# Swapping nanobody residues against TnsA

The target is the heteromeric transposase endonuclease subunit TnsA from Gammaproteobacteria.

Target sequence: MNFLKKFRRSHVGAVDQQLLLDTLQKLGQSTINQLPAHIFKDKTNVLKGIHQVWALVAKRMIACDLYCPLTAETVIWVNQNDAFVRNI

Starting nanobody, numbered sequentially along the chain: QVQLVESGGGSVQPGESLRLSCQASGRDSNPYIVAWYRQAPGKQRELVARIIGDTRTNYGDSAWGRFTISRDNTRNTVYLQMTSLNVEDTAVYYCNGAVRESVPGGKTHFYWGRGTQVTVSS

The predicted pose of the binder on its target:
Amino acid sequence: MNFLKKFRRSHVGAVDQQLLLDTLQKLGQSTINQLPAHIFKDKTNVLKGIHQVWALVAKRMIACDLYCPLTAETVIWVNQNDAFVRNI
Amino acid sequence: QVQLVESGGGSVQPGESLRLSCQASGRDSNPYIVAWYRQAPGKQRELVARIIGDTRTNYGDSAWGRFTISRDNTRNTVYLQMTSLNVEDTAVYYCNGAVRESVPGGKTHFYWGRGTQVTVSS
């Protein structure tokens, strides 16, 4: 079952998207559950943020190691035009 | 607690090579993921290279074809081999490591080194 499939259609508002990406860029690396916690302080907005981070992963704006199980502790970073494609 | 220490920076001329080291020390000091970033004056920090586990790598756009990341777990050290250096590679180079706690439900912790300067000038 493709875990990310259910997030492909999710909307992420432009303000939240920019805030998540800018924060992740500043951190370098984070996890699915830690990134929203750097931004939001209440549990409801953190849970919304976790869903938004998965949506950004599904949209390929945030990258992670897809060879490992996808969990709340999955390490993430901003997706760049990285050299991975060039090295294959 | 983990400490990351970068070394191997210095001044070189265009076209030369340099090898950076990021050594991890401290309790449980084998980061699962290590990434090299760099920051030139007035610019945002950018990814140079990342190694995940022992074998999976990805590279930032600026490093393509010129830089190689590698790992020696017996020394808890990650290397960045830089070749064909040019003036645009002048920056402070930082390593960042992700360490997972070994307990069930354990958290991932992130550590930054203090950086090492690389200067490329003729």
């Amino acid at each position: 079952m493709n875990f990310l499939k259910k997030f492909r259609r999710s909307h992420v508002g432009a303000v939240d998207q920019q805030l998540l990406l800018d924060t992740l860029q500043k951190l370098g690396q984070s996890t699915i559950n830690q990134l929203p916690a750097h931004i939001f302080k209440d549990k409801t907005n953190v849970l919304k943020g976790i869903h938004q981070v998965w949506a950004l992963v599904a949209k390929r704006m945030i990258a992670c190691d897809l060879y490992c199980p996808l969990t709340a502790e999955t390490v993430i970073w901003v997706n760049q035009n990285d050299a991975f494609v060039r090295n294959i | 607690q983990v400490q990351l220490v970068e070394s191997g920076g210095g001044s070189v001329q265009p076209g030369e090579s340099l090898r950076l080291s990021c050594q991890a020390s401290g309790r449980d000091s084998n980061p699962y993921i290590v990434a090299w970033y760099r920051q030139a004056p007035g610019k945002q920090r950018e990814l140079v290279a990342r190694i995940i586990g022992d074998t999976r790598t990805n590279y930032g756009d600026s490093a393509w074809g010129r830089f190689t990341i590698s790992r020696d777990n017996t020394r808890n050290t990650v290397y960045l081999q830089m070749t064909s250096l040019n003036v645009e590679d002048t920056a402070v180079y930082y390593c960042n490591g992700a360490v997972r706690e070994s307990v069930p439900g354990g958290k991932t912790h992130f550590y930054w080194g203090r950086g090492t300067q690389v200067t490329v000038s003729s």

All structures and binding effects described here are computed predictions, not experimental measurements.

## Round 1: G106S

G106S, in CDR3, is predicted to leave binding essentially unchanged. Glycine only grazes the target's E73, and serine does the same, so the added hydroxyl finds no steady partner. The starting nanobody remains the baseline, the best design so far, on which the next swaps are made.

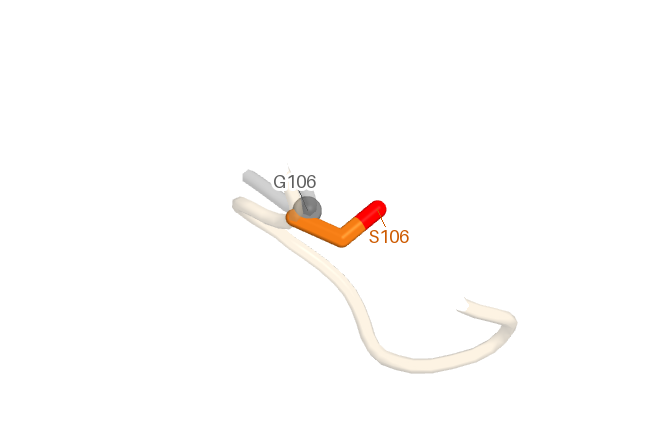
G106S is shown with the old residue in gray and the new one in orange, with no target residue (blue in these close-ups) near enough to be drawn. In every panel, a dashed line is a polar contact in that particular model; the text counts only contacts that most of the models share.

## Round 2: R100L + G106N + F110V

The CDR3 swaps R100L + G106N + F110V are predicted to weaken binding greatly. The binder's F110 lies against target residues Q29, S30, T31 and V75, whereas the smaller valine only just reaches Q29. Binder positions 100 and 106 make marginal contact both before and after.

The nanobody shifts, and its T108 loses a hydrogen bond to the target's E73. Removing the broad aromatic surface is a likely cause, although the three swaps are not separated. None is kept.

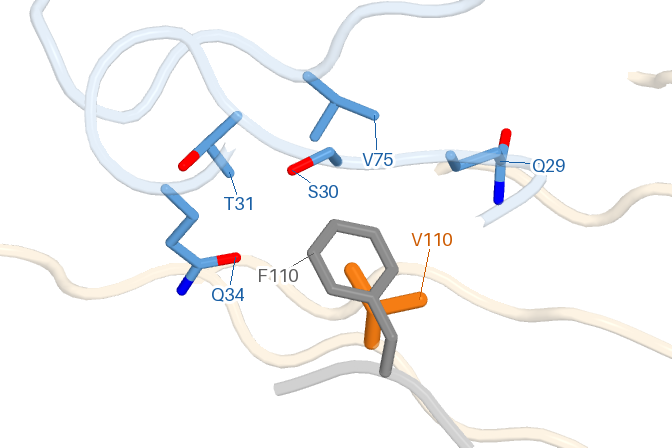
F110V is shown beside target residues Q29, S30, T31, Q34 and V75.

## Round 3: P31F + Y32R + V34M

In CDR1, P31F + Y32R + V34M is predicted to weaken binding. The binder's Y32 has no lasting contact, while R32 forms a salt bridge with the target's D65 and rests against its C68. Binder positions 31 and 34 stay off the interface.

Elsewhere, the binder gains contacts with the target's E73 and loses one with its R86. These mostly favorable changes do not explain the result, though replacing a proline or enlarging a valine could disturb the loop itself. The baseline stays as it is.

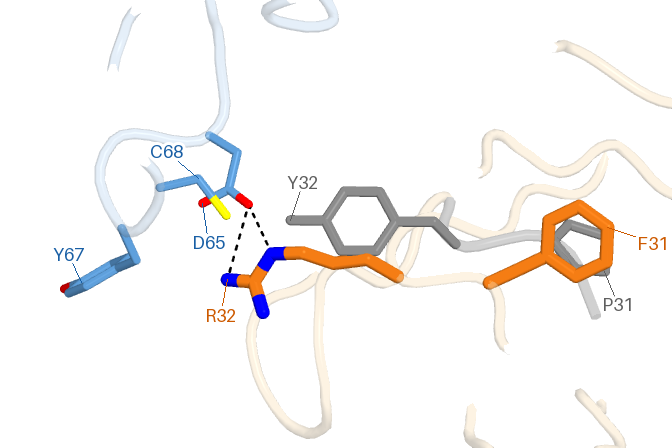
Y32R and P31F appear with target residues D65, Y67 and C68.

## Round 4: I52V + Y59A + A98S

I52V + Y59A + A98S is predicted to strengthen binding. In CDR2, the shorter V52 keeps isoleucine's packing against the target's D65 and W77. A59 gives up tyrosine's contact with the target's N87 and a backbone hydrogen bond to its A83, and merely brushes its F84.

In CDR3, S98 adds a hydroxyl that hydrogen-bonds to the target's Q29, where alanine has no steady contact. The binder's I33 also gains contacts with target residues Q29 and W77, while the binder's R50 loses its bond to Q29. This rearrangement may account for the gain, but no single swap can be credited. All three enter the baseline.

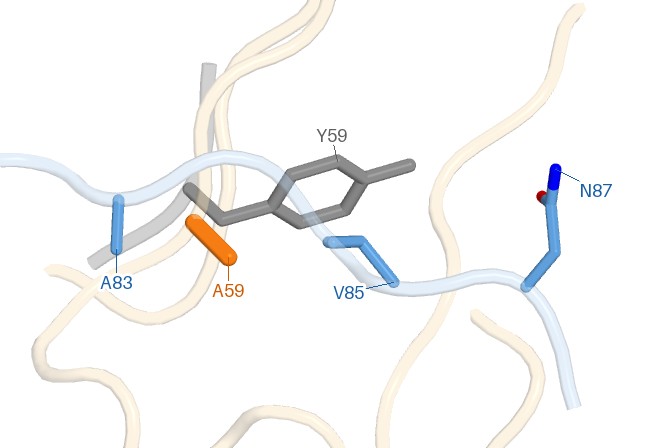
Y59A is shown with target residues A83, V85 and N87.

## Round 5: Y32R + V34M + R56P + V103G

Binding is predicted to strengthen with Y32R + V34M + R56P + V103G. In the baseline, the target's D65 takes a hydrogen bond from the binder's Y32 and a salt bridge from R56 in CDR2. Proline at 56 makes no steady contact, and R32 takes over both the salt bridge and the packing against the target's Y67. Binder positions 34 and 103, the latter in CDR3, remain away from the target.

As the pose shifts, the binder's N58 reaches the target's Q80 and the binder's R100 bonds to the backbone of the target's P69, while I33 in CDR1 loses its recent gains. Y32R and V34M also appear in round 3, so their value seems to depend on the accompanying residues. All four swaps carry forward.

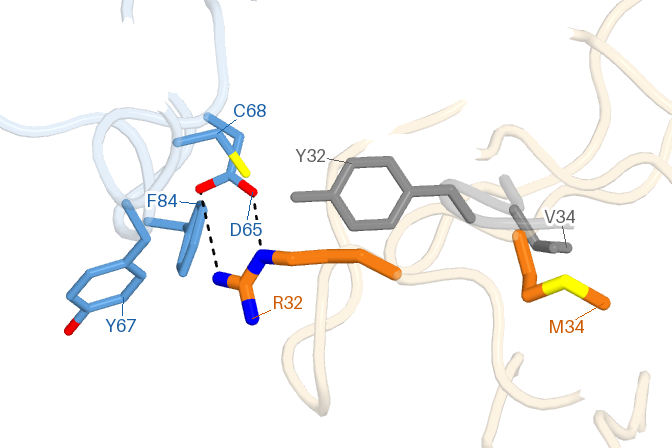
Y32R and V34M are drawn with target residues D65, Y67, C68 and F84.

## Round 6: R32N + N58S + T108S

Together, R32N + N58S + T108S are predicted to weaken binding. Neutral N32 offers the target's D65 a hydrogen bond in place of a salt bridge. In CDR2, S58 trades asparagine's bonds to target residues Q80 and D82 for one to W77. In CDR3, S108 keeps the bonds to the target's E73 but, lacking threonine's methyl group, no longer packs against its T31. Any of these losses could matter, and the baseline is unchanged.

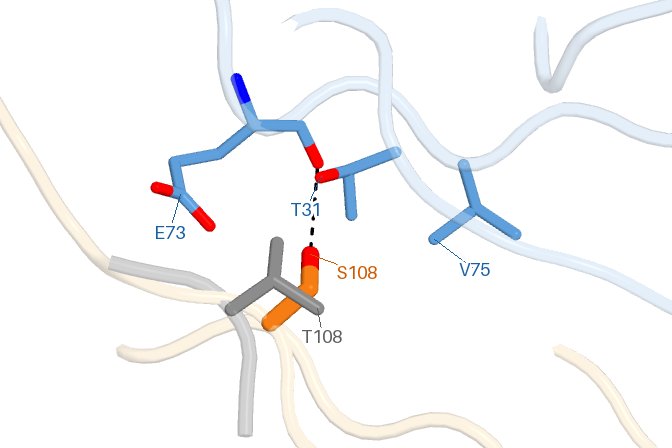
T108S is shown next to target residues T31, E73 and V75.

## Round 7: T55K + N96Y + G106S + T108R

T55K + N96Y + G106S + T108R is predicted to weaken binding sharply. The variant cannot be placed reliably on the target, so only the old contacts offer clues. T55 in CDR2 rests on the target's F84, N96 in CDR3 bonds to its Q29, and T108 fits against its T31 and E73.

All three become much larger residues that may not fit these sites. G106S, neutral alone in round 1, is a less likely cause. The set is dropped.

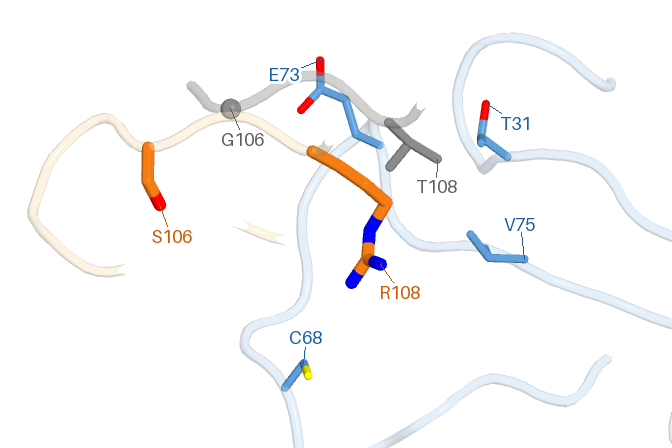
T108R and G106S appear with target residues T31, C68, E73 and V75.

## Round 8: R32S + R50G + T55Q + R100N

With R32S + R50G + T55Q + R100N, binding is predicted to weaken greatly, and no dependable pose emerges. In the baseline, the binder's R32 pairs with the target's D65, its R50 contacts target residues G28 and W77, and its R100 bonds to target residues P69, T71 and T74.

Shortening all three arginines probably sacrifices these contacts, and it removes positive charge near the target's acidic D65 and E73. The part played by T55Q is unknown. The baseline stands.

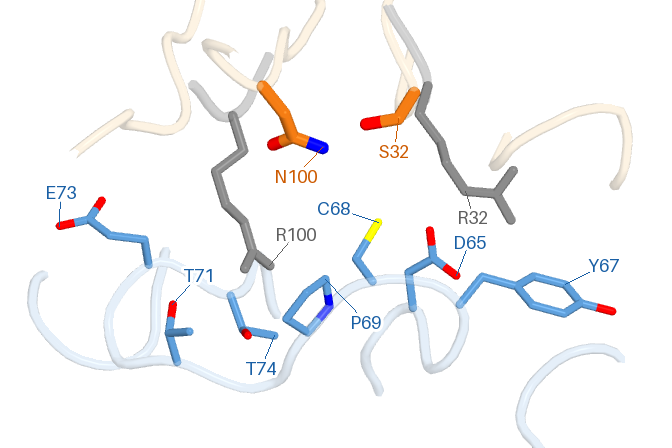
R100N and R32S are laid onto the baseline pose, near target residues including D65, P69, T71, E73 and T74.

## Round 9: R50I

On its own, R50I in CDR2 is predicted to strengthen binding. Arginine hydrogen-bonds to the backbone of the target's G28 and lies against its W77. Isoleucine gives up that bond but packs against both Q29 and W77 of the target.

The binder's framework residue Y37 gains packing and a hydrogen bond with Q29, and its N58 pairs backbone to backbone with the target's Q80. A compact hydrophobic side chain plausibly suits the tryptophan ring and lets neighboring residues settle, outweighing the lost bond. R50I joins the baseline.

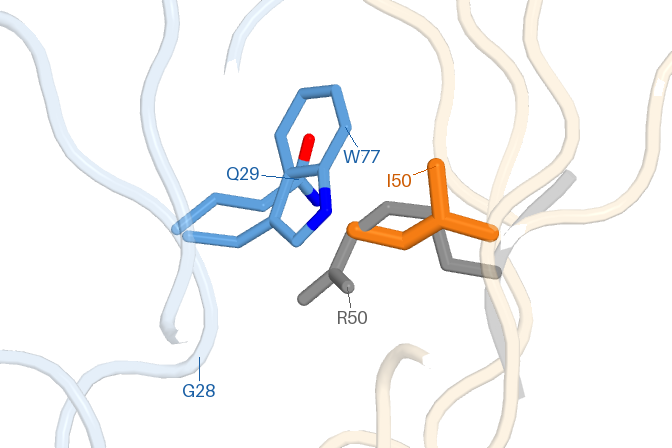
R50I is shown with target residues G28, Q29 and W77.

## Round 10: I50Y

I50Y is predicted to weaken binding severely. Isoleucine fits against the target's Q29 and W77, but tyrosine leaves the nanobody without a trustworthy placement. Since the long, flexible arginine is accommodated here, the difficulty may be the width and rigidity of the ring. The baseline keeps I50.

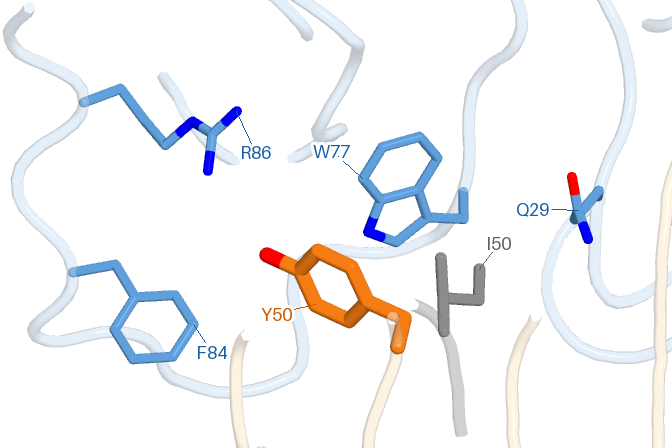
I50Y is drawn among target residues Q29, W77, F84 and R86.

## Round 11: R32Y + I50R + S98A

Restoring three starting residues through R32Y + I50R + S98A is predicted to weaken binding by a wide margin. Y32 only skims the target's D65 and V75, so the salt bridge is gone. R50 still contacts the target's Q29 and W77 and adds a hydrogen bond to Q29, but the binder's Y37 loses its own hold on that glutamine.

Binder position 98 just brushes the target's V75 with either residue, which points toward positions 32 and 50 as the likelier causes. The reversions are discarded.

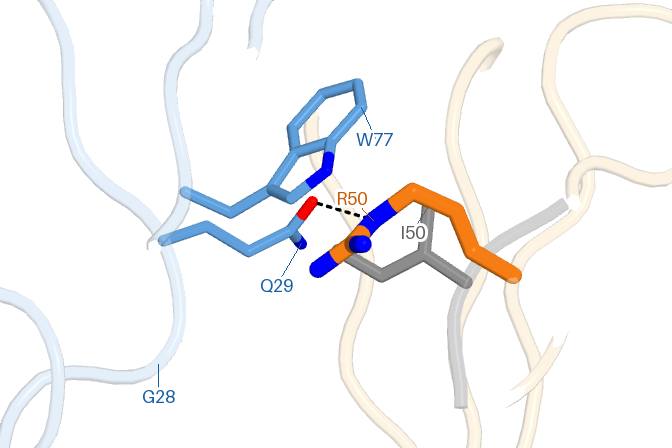
I50R appears beside target residues G28, Q29 and W77.

## Round 12: A35Y + A59F + R100G + T108N

A35Y + A59F + R100G + T108N is predicted to weaken binding greatly, leaving the pose uncertain. In the baseline, A35 in CDR1 sits at the edge of the target's Q29, and A59 now lies against its W77. Aromatic rings at these positions may crowd the interface.

Glycine also removes the R100 side chain that reaches the target's P69 and T71, and asparagine lacks the methyl group of T108. These effects cannot be disentangled, and nothing carries forward.

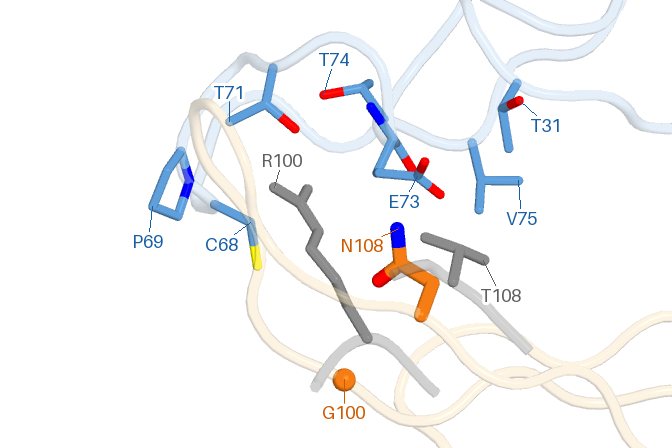
T108N and R100G are overlaid on the baseline pose, with target residues including T31, P69, T71 and E73.

## Round 13: R32W

The single swap R32W is predicted to weaken binding sharply. Arginine packs against the target's D65 and pairs with its negative charge. Tryptophan is large but neutral, and the variant has no reliable docking position. Bulk apparently cannot stand in for a flexible, charged side chain, so R32 stays.

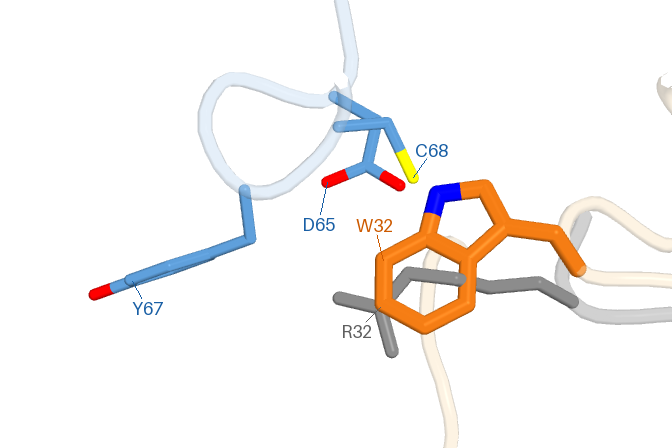
R32W is placed on the baseline pose beside target residues D65, Y67 and C68.

## Round 14: R32E + I33T + N58S + R100E

Binding is predicted to weaken greatly under R32E + I33T + N58S + R100E, and the new contacts cannot be read with confidence. Glutamates replace the arginines beside the target's D65 and E73, probably turning attraction into repulsion. I33T also makes a residue that packs against the target's V75 more polar, and N58S shortens one that rests on its Q80. The baseline is retained.

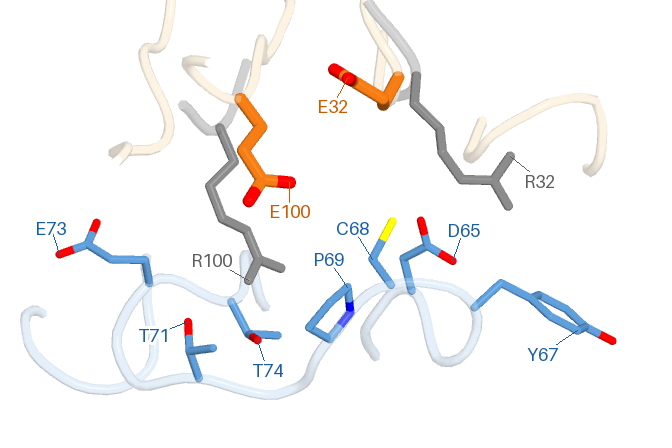
R100E and R32E are superimposed on the baseline pose, with target residues including D65, P69, T71 and E73.

## Round 15: I50R + A59Y + S102R

I50R + A59Y + S102R is predicted to weaken binding. R50 gains hydrogen bonds to the target's G28 and Q29 but loses isoleucine's packing against Q29. Y59 exchanges alanine's contact with the target's W77 for contacts with its Q80 and F84, while position 102 in CDR3 stays clear of the target.

As in round 11, arginine at 50 coincides with the binder's Y37 losing contacts with Q29. This suggests that the added hydrogen bonds do not repay the poorer fit nearby. No swap is adopted.

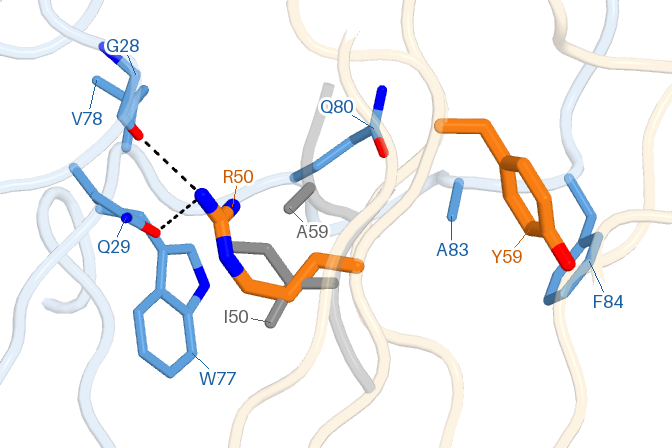
I50R and A59Y are shown with target residues including G28, Q29, W77, Q80 and F84.

## Round 16: R32E

By itself, R32E is predicted to weaken binding severely. A carboxylate replaces the positive group that pairs with the target's D65, and no credible pose remains. Repulsion between like charges is a natural explanation, although the result with neutral tryptophan suggests that losing the salt bridge may already be costly. The baseline keeps its arginine.

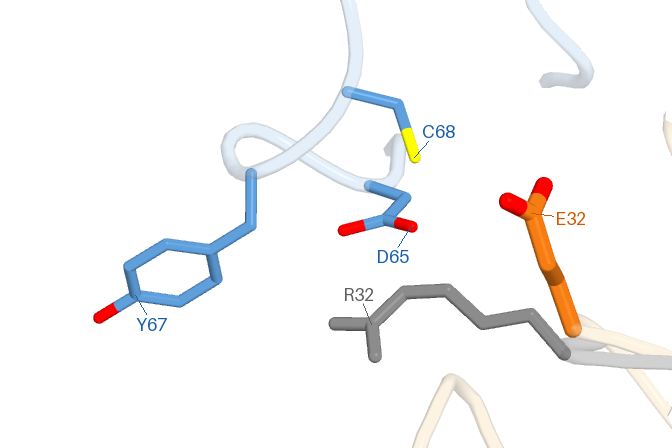
R32E is laid onto the baseline pose near target residues D65, Y67 and C68.

## Round 17: R32N + I50V + N58K + G106A

R32N + I50V + N58K + G106A is predicted to weaken binding greatly, with no well-defined complex to inspect. N32 cannot form a salt bridge with the target's D65, V50 offers less surface to its Q29 and W77, and K58 puts a long charged chain where asparagine fits against its Q80. G106A alters only a marginal contact. The loss cannot be assigned to one swap, and the baseline holds.

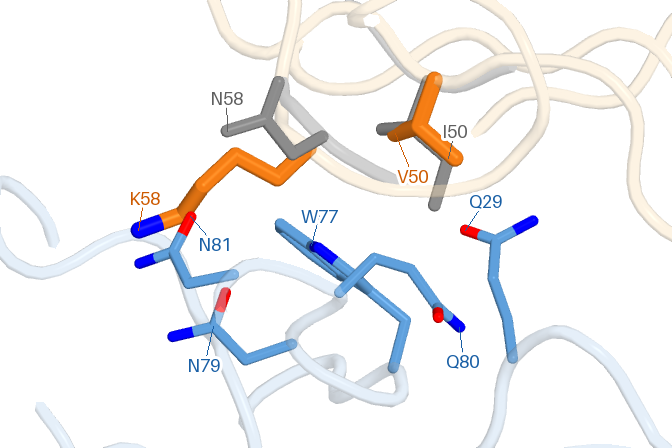
N58K and I50V are overlaid on the baseline pose with target residues Q29, W77, N79, Q80 and N81.

## The resulting design

The best design is the baseline from round 9, carrying Y32R + V34M + R50I + I52V + R56P + Y59A + A98S + V103G. Together, these swaps are predicted to strengthen binding greatly over the start, and the interface is modelled with confidence.

Final sequence: QVQLVESGGGSVQPGESLRLSCQASGRDSNPRIMAWYRQAPGKQRELVAIIVGDTPTNAGDSAWGRFTISRDNTRNTVYLQMTSLNVEDTAVYYCNGSVRESGPGGKTHFYWGRGTQVTVSS

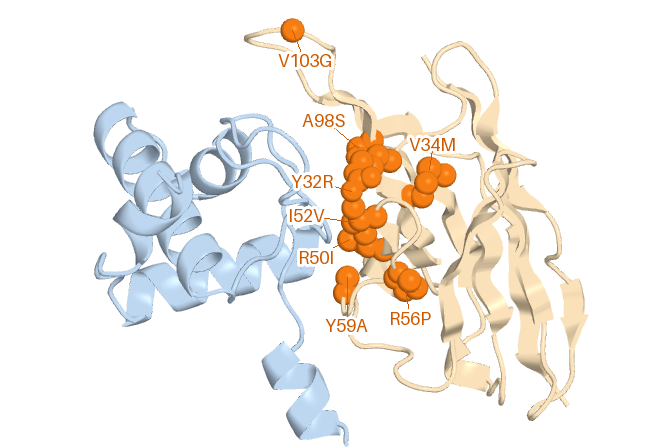
The whole final complex is shown with the target in pale blue, the binder in pale orange and the side chains that differ from the start as orange spheres.

## What TnsA asks of a binder

The clearest preferences come from single swaps. The predictions favor arginine at binder position 32, opposite the target's D65, over both tryptophan and glutamate. At position 50 they favor compact, hydrophobic isoleucine against the target's Q29 and W77, with arginine less suitable and tyrosine much less so.

Other preferences rest on contacts and combined swaps, so they are less certain. The binder's V52, T57 and A59 surround the target's W77 with small side chains, its Y37 and N96 hydrogen-bond to the target's Q29, and its N58 lies along the target's Q80. The target loop from P69 to V75 appears to suit a long, positive R100, a small, branched T108 and hydrophobic I33 and F110, with T108 and F110 also covering the target's T31.

The predictions argue against acidic residues facing the target's D65 or E73, against shrinking the binder's R100 or F110, and against added bulk at binder positions 35, 59, 96 and 108. They also favor judging each swap by its effect on the whole interface, since a new hydrogen bond or salt bridge can accompany weaker predicted binding.